The target is the gamma subunit of urease, the enzyme that hydrolyses urea. The site comprises its N-terminal tail and the neighbouring helical surface.

Target sequence: MNLTPREKDKLLISLAAIVARGRLERGVKLNHPEAVALISDFVVEGAREGRSVADLMQAGAHVVRAENCMEGVPEMLHSVQVEATFPDGTKLVTVHHPIR

Starting minibinder, 93 residues: SDGFSPDDRRLQRALKRRLREFKNEFRAEGESRAQSVDIFISVGRLLASLFHGPDFVATPAIMAEIARLAEGLVDADDDSGIDAFLRYTFAVQ

Predicted starting complex, target first:
């Protein structure tokens, strides 16, 4: 009874990030959901580690480089919004223009 | 693991470990069987989509098999359900 739709999303993000990371390590260009998953997982894990919202907003824009994405993905992804659990509560983190 | 590259085996081990963690967490927190199955159906669809790319189509037959394997994953007391689930999602076409 304890998993909300949001907690379910964190599970899917984590698994998608594992797949995406494997592809990135092999030099395979990332598609849109893979890039979103990597950025989102970075934010979720950083929040659990106690990094600040401001830090994660800034650092999240350095997780995925445009050269590692399929054509069009960087331009299509205007922002990634992640509701993440910090030690002191749940907060929204927005990474603007995350693929550069 | 047989017939897979070292990178694919590493990926499969990471996914298997993560799925085992979630399954155990759901049991420990008292998640209902129906809720757990629903989550793993969503996982199966996601993984198949990720493994096979944007042209993958989750037909009713594919979704029925994913659902059956999700039930087996939730019901098994060992890793056999996770193994079958991953094997199918990697191989489905």
């Amino acid at each position: 009874m304890n998993l909300t739709p949001r907690e379910k999303d964190k599970l899917l993000i984590s698994l998608a990030a594992i797949v995406a990371r494997g592809r990135l390590e092999r030099g395979v260009k990332l598609n849109h959901p893979e890039a979103v998953a990597l950025i989102s997982d970075f934010v979720v894990e950083g929040a659990r580690e106690g990094r600040s919202v401001a830090d994660l907003m800034q650092a999240g824009a350095h997780v995925v480089r445009a050269e590692n994405c399929m054509e069009g993905v960087p331009e299509m992804l205007h922002s990634v919004q992640v509701e993440a659990t910090f030690p002191d509560g749940t907060k929204l983190v927005t990474v603007h223009h995350p693929i550069r | 693991s047989d017939g897979f590259s070292p990178d694919d085996r590493r990926l499969q081990r990471a996914l298997k470990r993560r799925l085992r963690e979630f399954k155990n967490e759901f049991r420990a927190e008292g998640e209902s069987r129906a809720q757990s199955v629903d989550i793993f159906i969503s996982v199966g669809r996601l993984l198949a989509s990720l493994f096979h790319g944007p042209d993958f189509v989750a037909t009713p037959a594919i979704m029925a098999e994913i659902a059956r394997l999700a039930e087996g994953l939730v019901d098994a007391d060992d890793d056999s359900g996770i193994d079958a689930f991953l094997r199918y999602t990697f191989a489905v076409q």

However plausible they look, all structures and binding effects here are computed, not measured. Each mutant is compared with its parent, the best design so far. Residues belong to the binder unless marked as the target's.

## Mutant 1

Problem: Would ordering Ile39Phe give me a better binder than I have now?

Solution: Yes, a far better one is predicted, and it becomes the parent. The start has no reliably modelled binding mode, whereas Phe39, in helix 2, settles against target Lys8, Leu11 and Leu12. The larger ring probably anchors the binder on this mostly nonpolar patch.

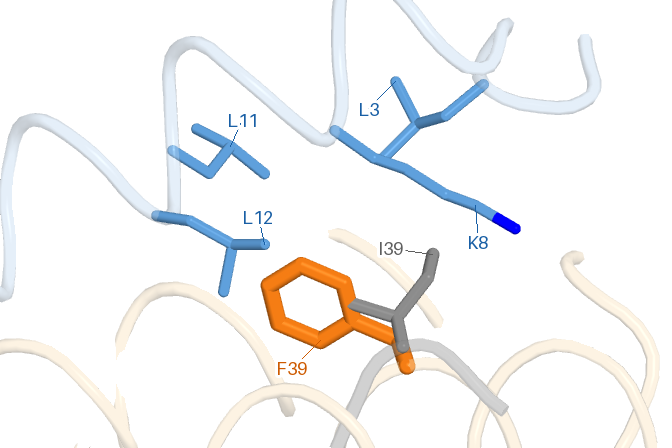
Ile39Phe, with the old side chain gray, the new one orange, and target Leu3, Lys8, Leu11 and Leu12 blue. In every panel, a dashed line is a polar contact in that particular model; the text follows the consensus of the predictions, so the two can differ.

## Mutant 2

Problem: Consider Phe51Tyr. Does it raise, lower or preserve binding?

Solution: It preserves predicted binding, and the parent stays. In helix 2, Phe51 rests on target Val19; Tyr51 instead makes a backbone hydrogen bond to target Arg23. One interaction may simply offset the other.

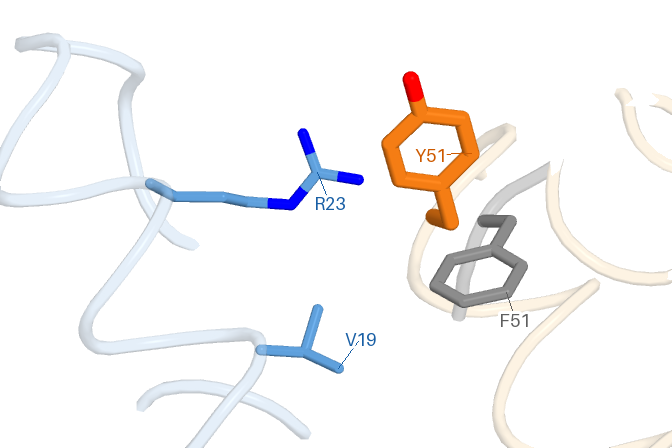
Phe51Tyr beside target Val19 and Arg23.

## Mutant 3

Problem: Is binding impaired by Glu31Ile?

Solution: Not at all; predicted binding is enhanced, and Ile31 is kept. The loop residue Glu31 touches target Asn2 and hydrogen-bonds to the backbone of target Leu3. Isoleucine gives up that bond but lies along target Met1, Asn2 and Leu3, suggesting that the tail prefers a nonpolar partner. Asp38 also gains a salt bridge and Ser42 a hydrogen bond, both with target Lys8, while Phe39 reaches target Leu3.

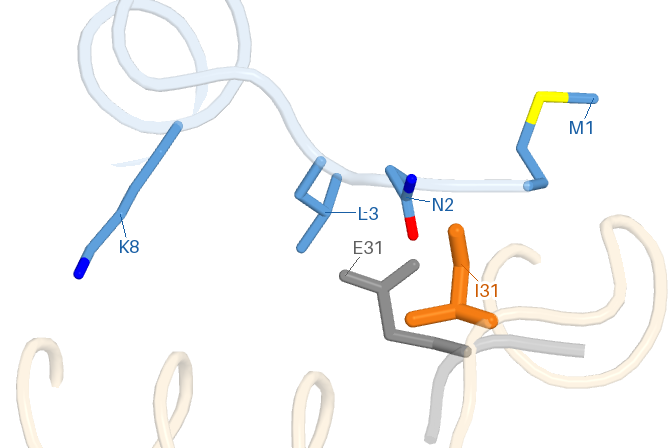
Glu31Ile with target Met1, Asn2, Leu3 and Lys8.

## Mutant 4

Problem: Could you help me understand how Phe22Trp + Asp38Trp affects recognition of the target?

Solution: Predicted recognition suffers, so neither is kept. In helix 1, Trp22 meets target Leu11 and Leu15 as phenylalanine does, but Trp38 in helix 2 replaces a salt bridge to target Lys8 with packing. Arg18 loses its hydrogen bond to target Ser14, and target Leu15 exchanges binder Arg18 and Leu19 for binder Leu15 and Leu47. Crowding, the lost charge pair or both could be responsible.

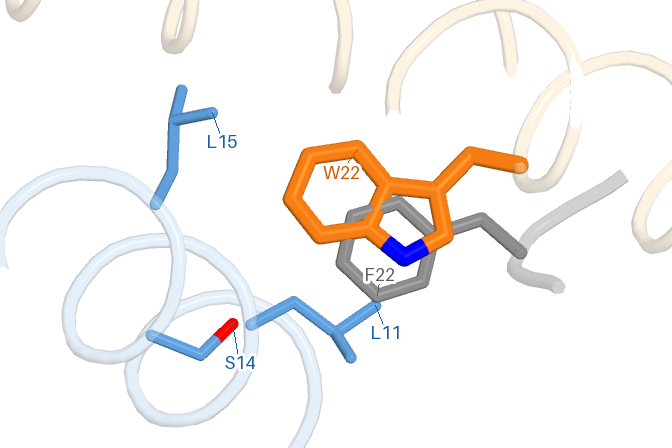
Phe22Trp with target Leu11, Ser14 and Leu15.

## Mutant 5

Problem: What would you expect if Glu29Thr were tested against the target?

Solution: Expect roughly unchanged binding; the parent stays. Glu29 in helix 1 only grazes target Met1. Threonine makes fuller contact, apparently to little benefit.

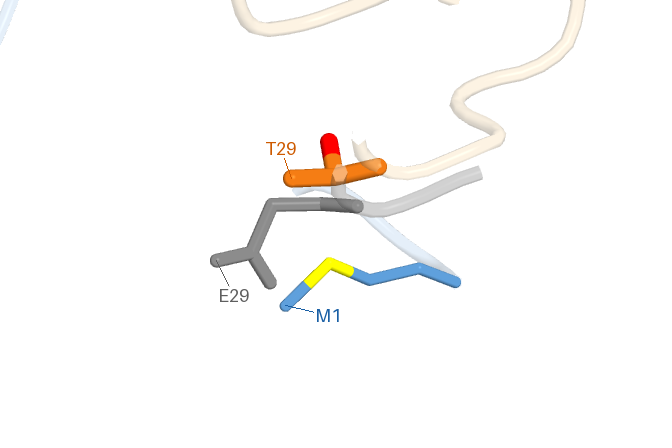
Glu29Thr beside target Met1.

## Mutant 6

Problem: Does the binder bind better with Arg18Glu?

Solution: No, predicted binding is worse, so Arg18 stays. This helix 1 arginine lies across target Leu15 and Ile18 and hydrogen-bonds to target Ser14. The shorter, acidic glutamate keeps the packing but loses the bond, a likely cause of the decline. Ile31 also slips off target Leu3.

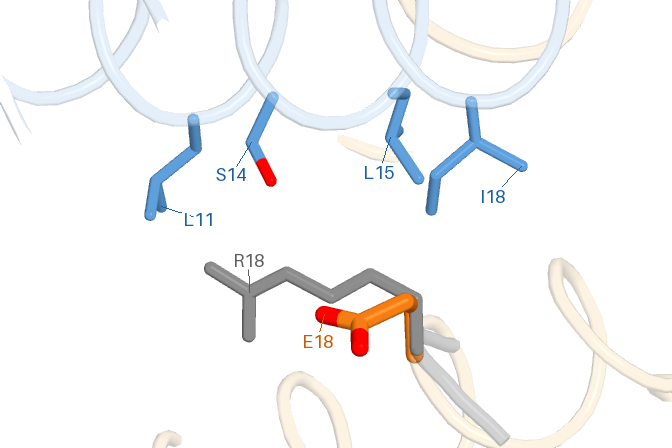
Arg18Glu with target Leu11, Ser14, Leu15 and Ile18.

## Mutant 7

Problem: Would ordering Phe22Ile give me a better binder?

Solution: Yes, a better one is predicted, and it becomes the parent. Both side chains contact target Leu11 and Leu15, so the contacts alone do not explain the gain. The smaller isoleucine may fit more comfortably between the helices.

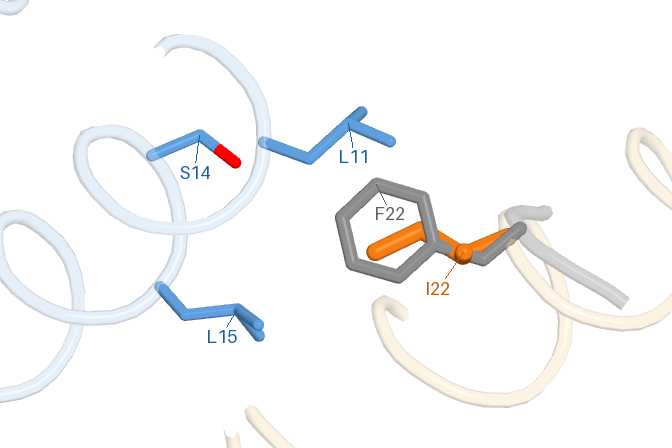
Phe22Ile with target Leu11, Ser14 and Leu15.

## Mutant 8

Problem: Consider Val43Ala. Does it raise, lower or preserve binding?

Solution: It preserves modelled binding, and Val43 stays. This helix 2 valine sits against target Leu15, while alanine just brushes target Leu12 and Leu15. Other residues covering that patch may make the trimming tolerable.

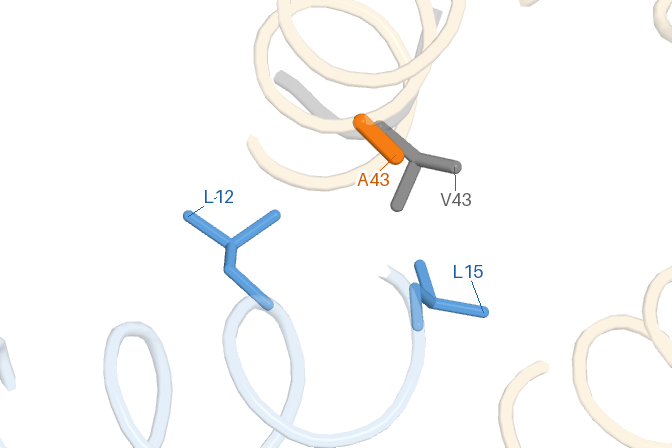
Val43Ala beside target Leu12 and Leu15.

## Mutant 9

Problem: Is binding impaired by Phe51Leu + Ala76Ser?

Solution: No, predicted binding is enhanced, and both are carried forward. In this parent, Phe51 only skims target Val19 and Arg23; Leu51 makes a backbone hydrogen bond to that arginine. Loop position 76 has no lasting target contact either way. Leu51 is the likelier contributor, but neither substitution is tested alone, and Tyr51 forms the same kind of bond without benefit.

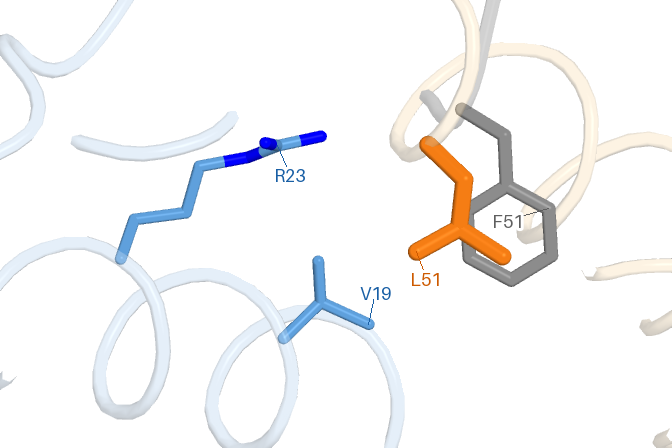
Phe51Leu beside target Val19 and Arg23.

## Mutant 10

Problem: How does Leu15Phe affect recognition of the target?

Solution: Predicted recognition suffers greatly, and the parent stays. Binder Leu15 in helix 1 rests on target Ile18 and Val19. Phenylalanine keeps both and adds target Leu15, which Phe39 now touches too. Leu46 reaches target Ala16, while Gln35 loses its packing with target Asn2. These contacts hardly explain so large a drop; perhaps the ring strains a close fit.

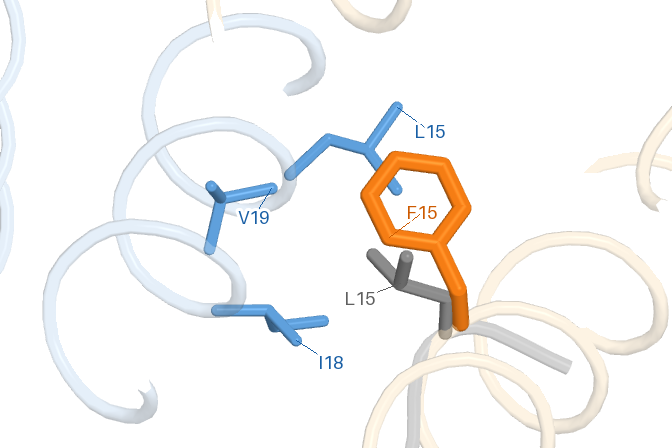
Leu15Phe with target Leu15, Ile18 and Val19.

## Mutant 11

Problem: What would you expect if Arg18Val were applied to the binder?

Solution: Expect weaker binding, so Arg18 stays. Valine still touches target Leu15 and Ile18, but its side chain cannot hydrogen-bond to target Ser14, and Ile22 loses target Leu15. As with glutamate, packing alone seems insufficient.

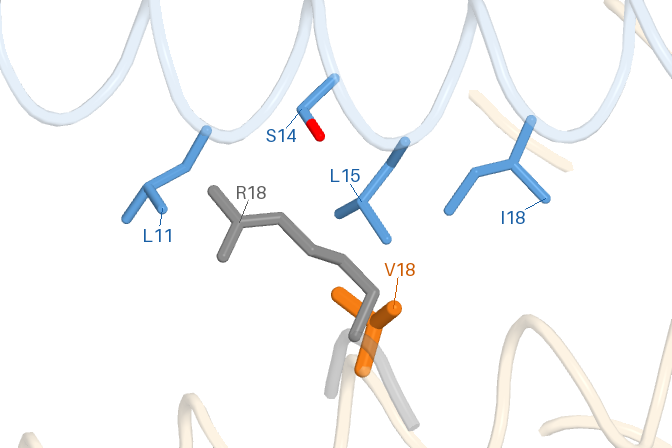
Arg18Val with target Leu11, Ser14, Leu15 and Ile18.

## Mutant 12

Problem: Does the binder bind better with Arg18Leu?

Solution: No, predicted binding is far worse, and the parent stays. The mutant cannot be placed reliably on the target, so its contacts are unknown. Leucine cannot supply arginine's hydrogen bond to target Ser14, though that does not explain why it fares worse than valine.

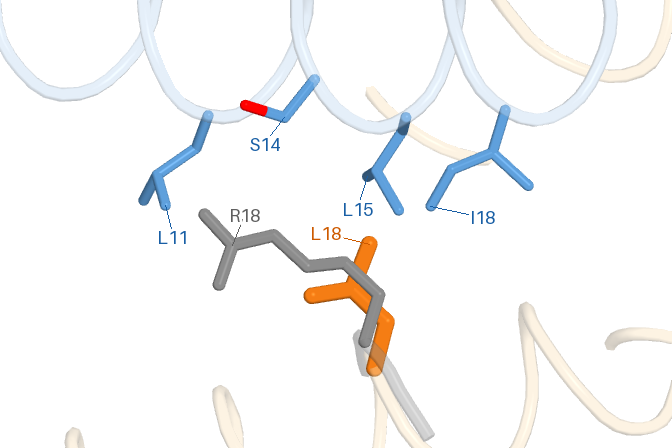
Arg18Leu with target Leu11, Ser14, Leu15 and Ile18.

## Mutant 13

Problem: Would ordering Phe26Tyr + Leu50Gly give me a better binder?

Solution: No, a far worse one is predicted, with no dependable binding mode, and neither is kept. In the parent, Phe26 in helix 1 covers target Leu3 and Leu11. Leu50 in helix 2 nestles among target Ala16, Val19 and Pro33, its backbone hydrogen-bonded to target Arg23. Glycine removes that side chain and may loosen the helix, while tyrosine may bury a hydroxyl. Their effects cannot be separated.

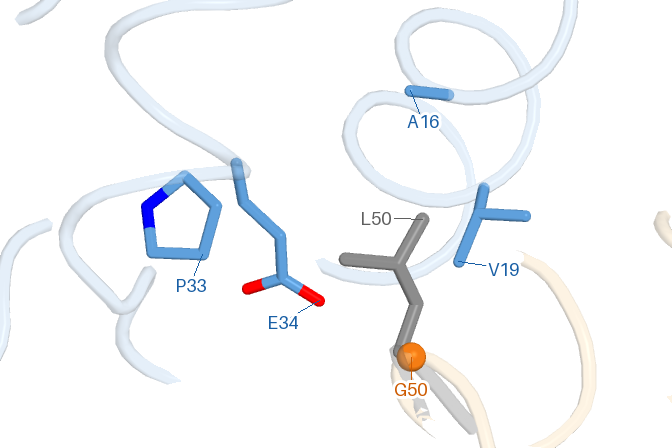
Leu50Gly, laid onto the parent's pose, with target Ala16, Val19, Pro33 and Glu34.

## Mutant 14

Problem: Consider Leu50Pro. Does it raise, lower or preserve binding?

Solution: It lowers predicted binding, so Leu50 stays. Proline gives up leucine's packing and only grazes target Arg23, which loses its hydrogen bonds to the binder backbone at 50 and 51. Leu46 shifts from target Leu12 to target Leu15 and Ala16, and Asp8 replaces Asp7 in a salt bridge with target Arg26. Proline probably both underfills the site and distorts the helix end.

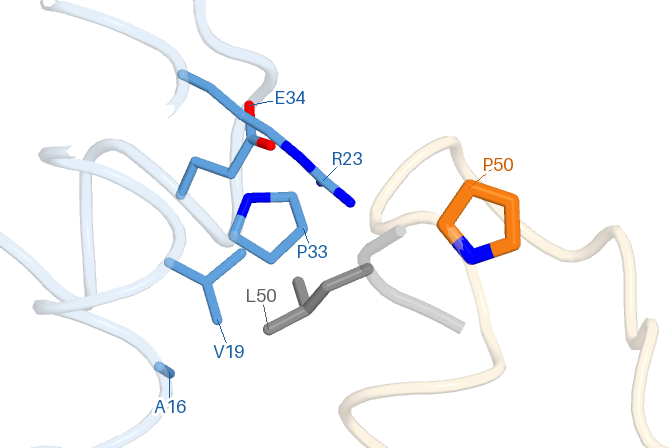
Leu50Pro with target Ala16, Val19, Arg23, Pro33 and Glu34.

## Mutant 15

Problem: Is binding impaired by Asp8Ala + Ile31Leu?

Solution: No, computed binding is preserved, and the parent stays. Position 8 in helix 1 has no persistent target contact either way. Leu31 covers target Met1, Asn2 and Leu3 as isoleucine does, consistent with their similar chemistry. Gln35 moves its hydrogen bond from the backbone of target Leu3 to target Asn2.

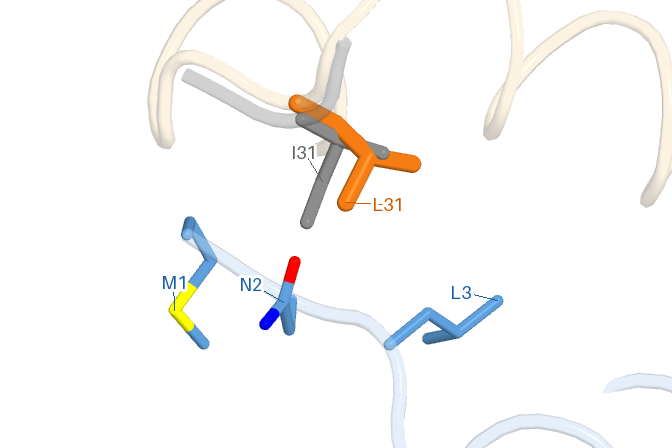
Ile31Leu with target Met1, Asn2 and Leu3.

## Mutant 16

Problem: Could you explain the effect of Leu46Phe on recognition?

Solution: Predicted recognition suffers, so Leu46 stays. This helix 2 leucine meets target Leu12, and phenylalanine adds target Ala16. Binder Leu15 gains target Leu15 and binder Leu51 gains target Val19, but Gln35 loses its hydrogen bond to the backbone of target Leu3. The extra bulk may nudge the helix out of position.

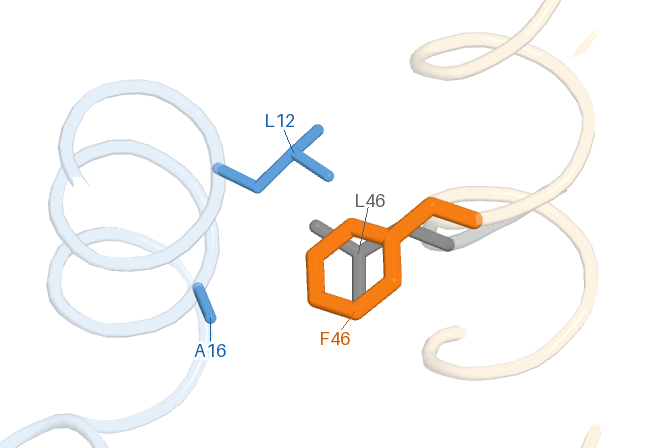
Leu46Phe beside target Leu12 and Ala16.

## Mutant 17

Problem: What would you expect if Ser36Ala were tested?

Solution: Expect roughly unchanged binding; the parent stays. Neither residue at this helix 2 position makes steady contact with the target, so the hydroxyl appears dispensable.

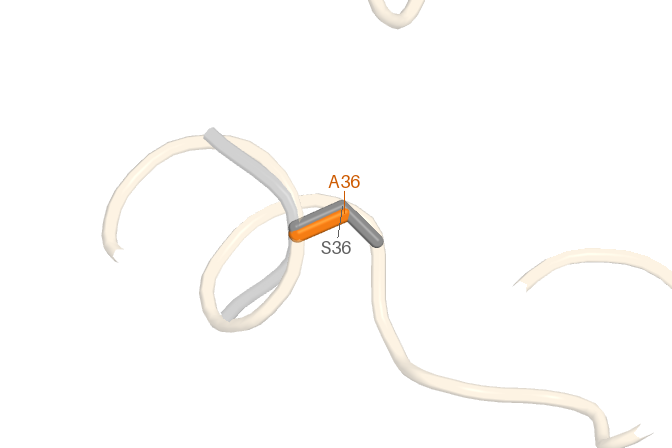
Ser36Ala, with no target residue close enough to draw.

## Mutant 18

Problem: Does the binder bind better with Leu50Tyr?

Solution: No, predicted binding is about the same, and Leu50 stays. Tyrosine retains leucine's contacts, reaches target Glu34 and hydrogen-bonds to the backbone of target Pro33. Leu46 also gains target Ala16, and Leu51 gains target Val19. Leucine apparently already supplies what matters here.

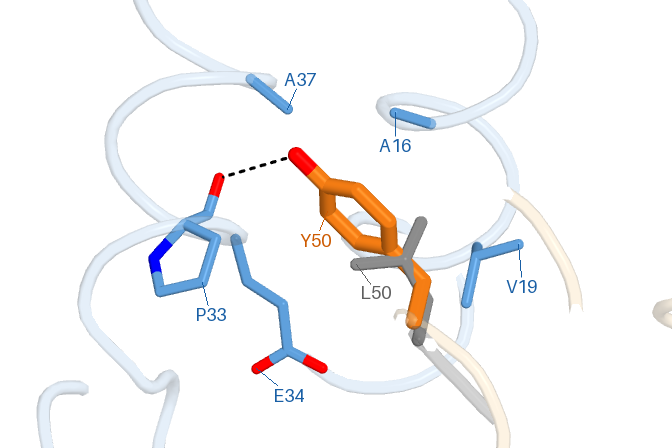
Leu50Tyr with target Ala16, Val19, Pro33, Glu34 and Ala37.

## Mutant 19

Problem: Would ordering Glu29Tyr give me a better binder?

Solution: No, an equivalent one is predicted, and the parent stays. Both Glu29 in this parent and tyrosine lean on target Met1. Together with the threonine result, this suggests a tolerant edge position.

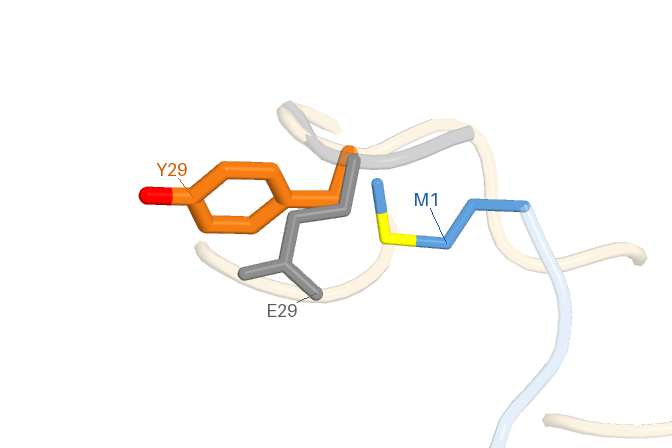
Glu29Tyr beside target Met1.

## What this target wants

The best design carries Phe22Ile + Glu31Ile + Ile39Phe + Phe51Leu + Ala76Ser. It has a confidently modelled interface and is predicted to bind far better than the start.

Final sequence: SDGFSPDDRRLQRALKRRLREIKNEFRAEGISRAQSVDFFISVGRLLASLLHGPDFVATPAIMAEIARLAEGLVDSDDDSGIDAFLRYTFAVQ

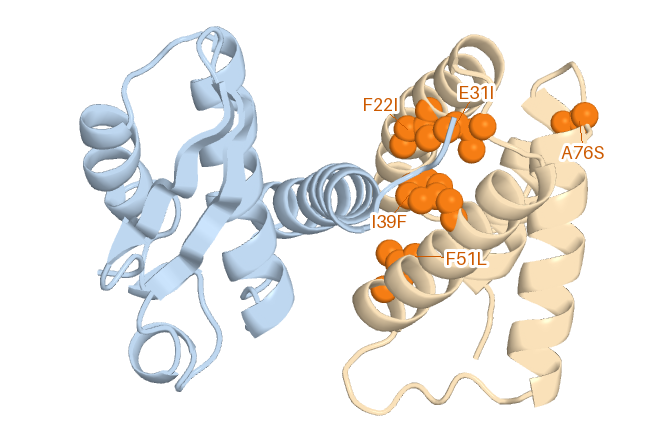
The final complex, with the target pale blue, the binder pale orange and side chains that differ from the start as orange spheres.

The predictions favor a closely fitted, mostly nonpolar face built from two helices and their connecting loop. They prefer phenylalanine at 39 against target Leu3, Lys8, Leu11 and Leu12, isoleucine or leucine at 31 along the target's tail, and medium-sized aliphatic side chains at 15, 22 and 46. Leucine or tyrosine suits position 50, over target Ala16, Val19 and Pro33. Leu51 is favored too, though tested only alongside Ser76.

Among polar contacts, the best supported is Arg18 with target Ser14. The favored model also links Asp7 to target Arg26, Gln35 to the backbone of target Leu3, Ser42 to target Lys8, and the backbone at 50 and 51 to target Arg23. Positions 29, 36 and 43 tolerate the substitutions tried.

The predictions argue against replacing Arg18, placing phenylalanine at 15 or 46, or putting proline at 50, and against the pairs Phe22Trp + Asp38Trp and Phe26Tyr + Leu50Gly. On this surface, a larger side chain that touches more of the target often brings no gain in predicted binding.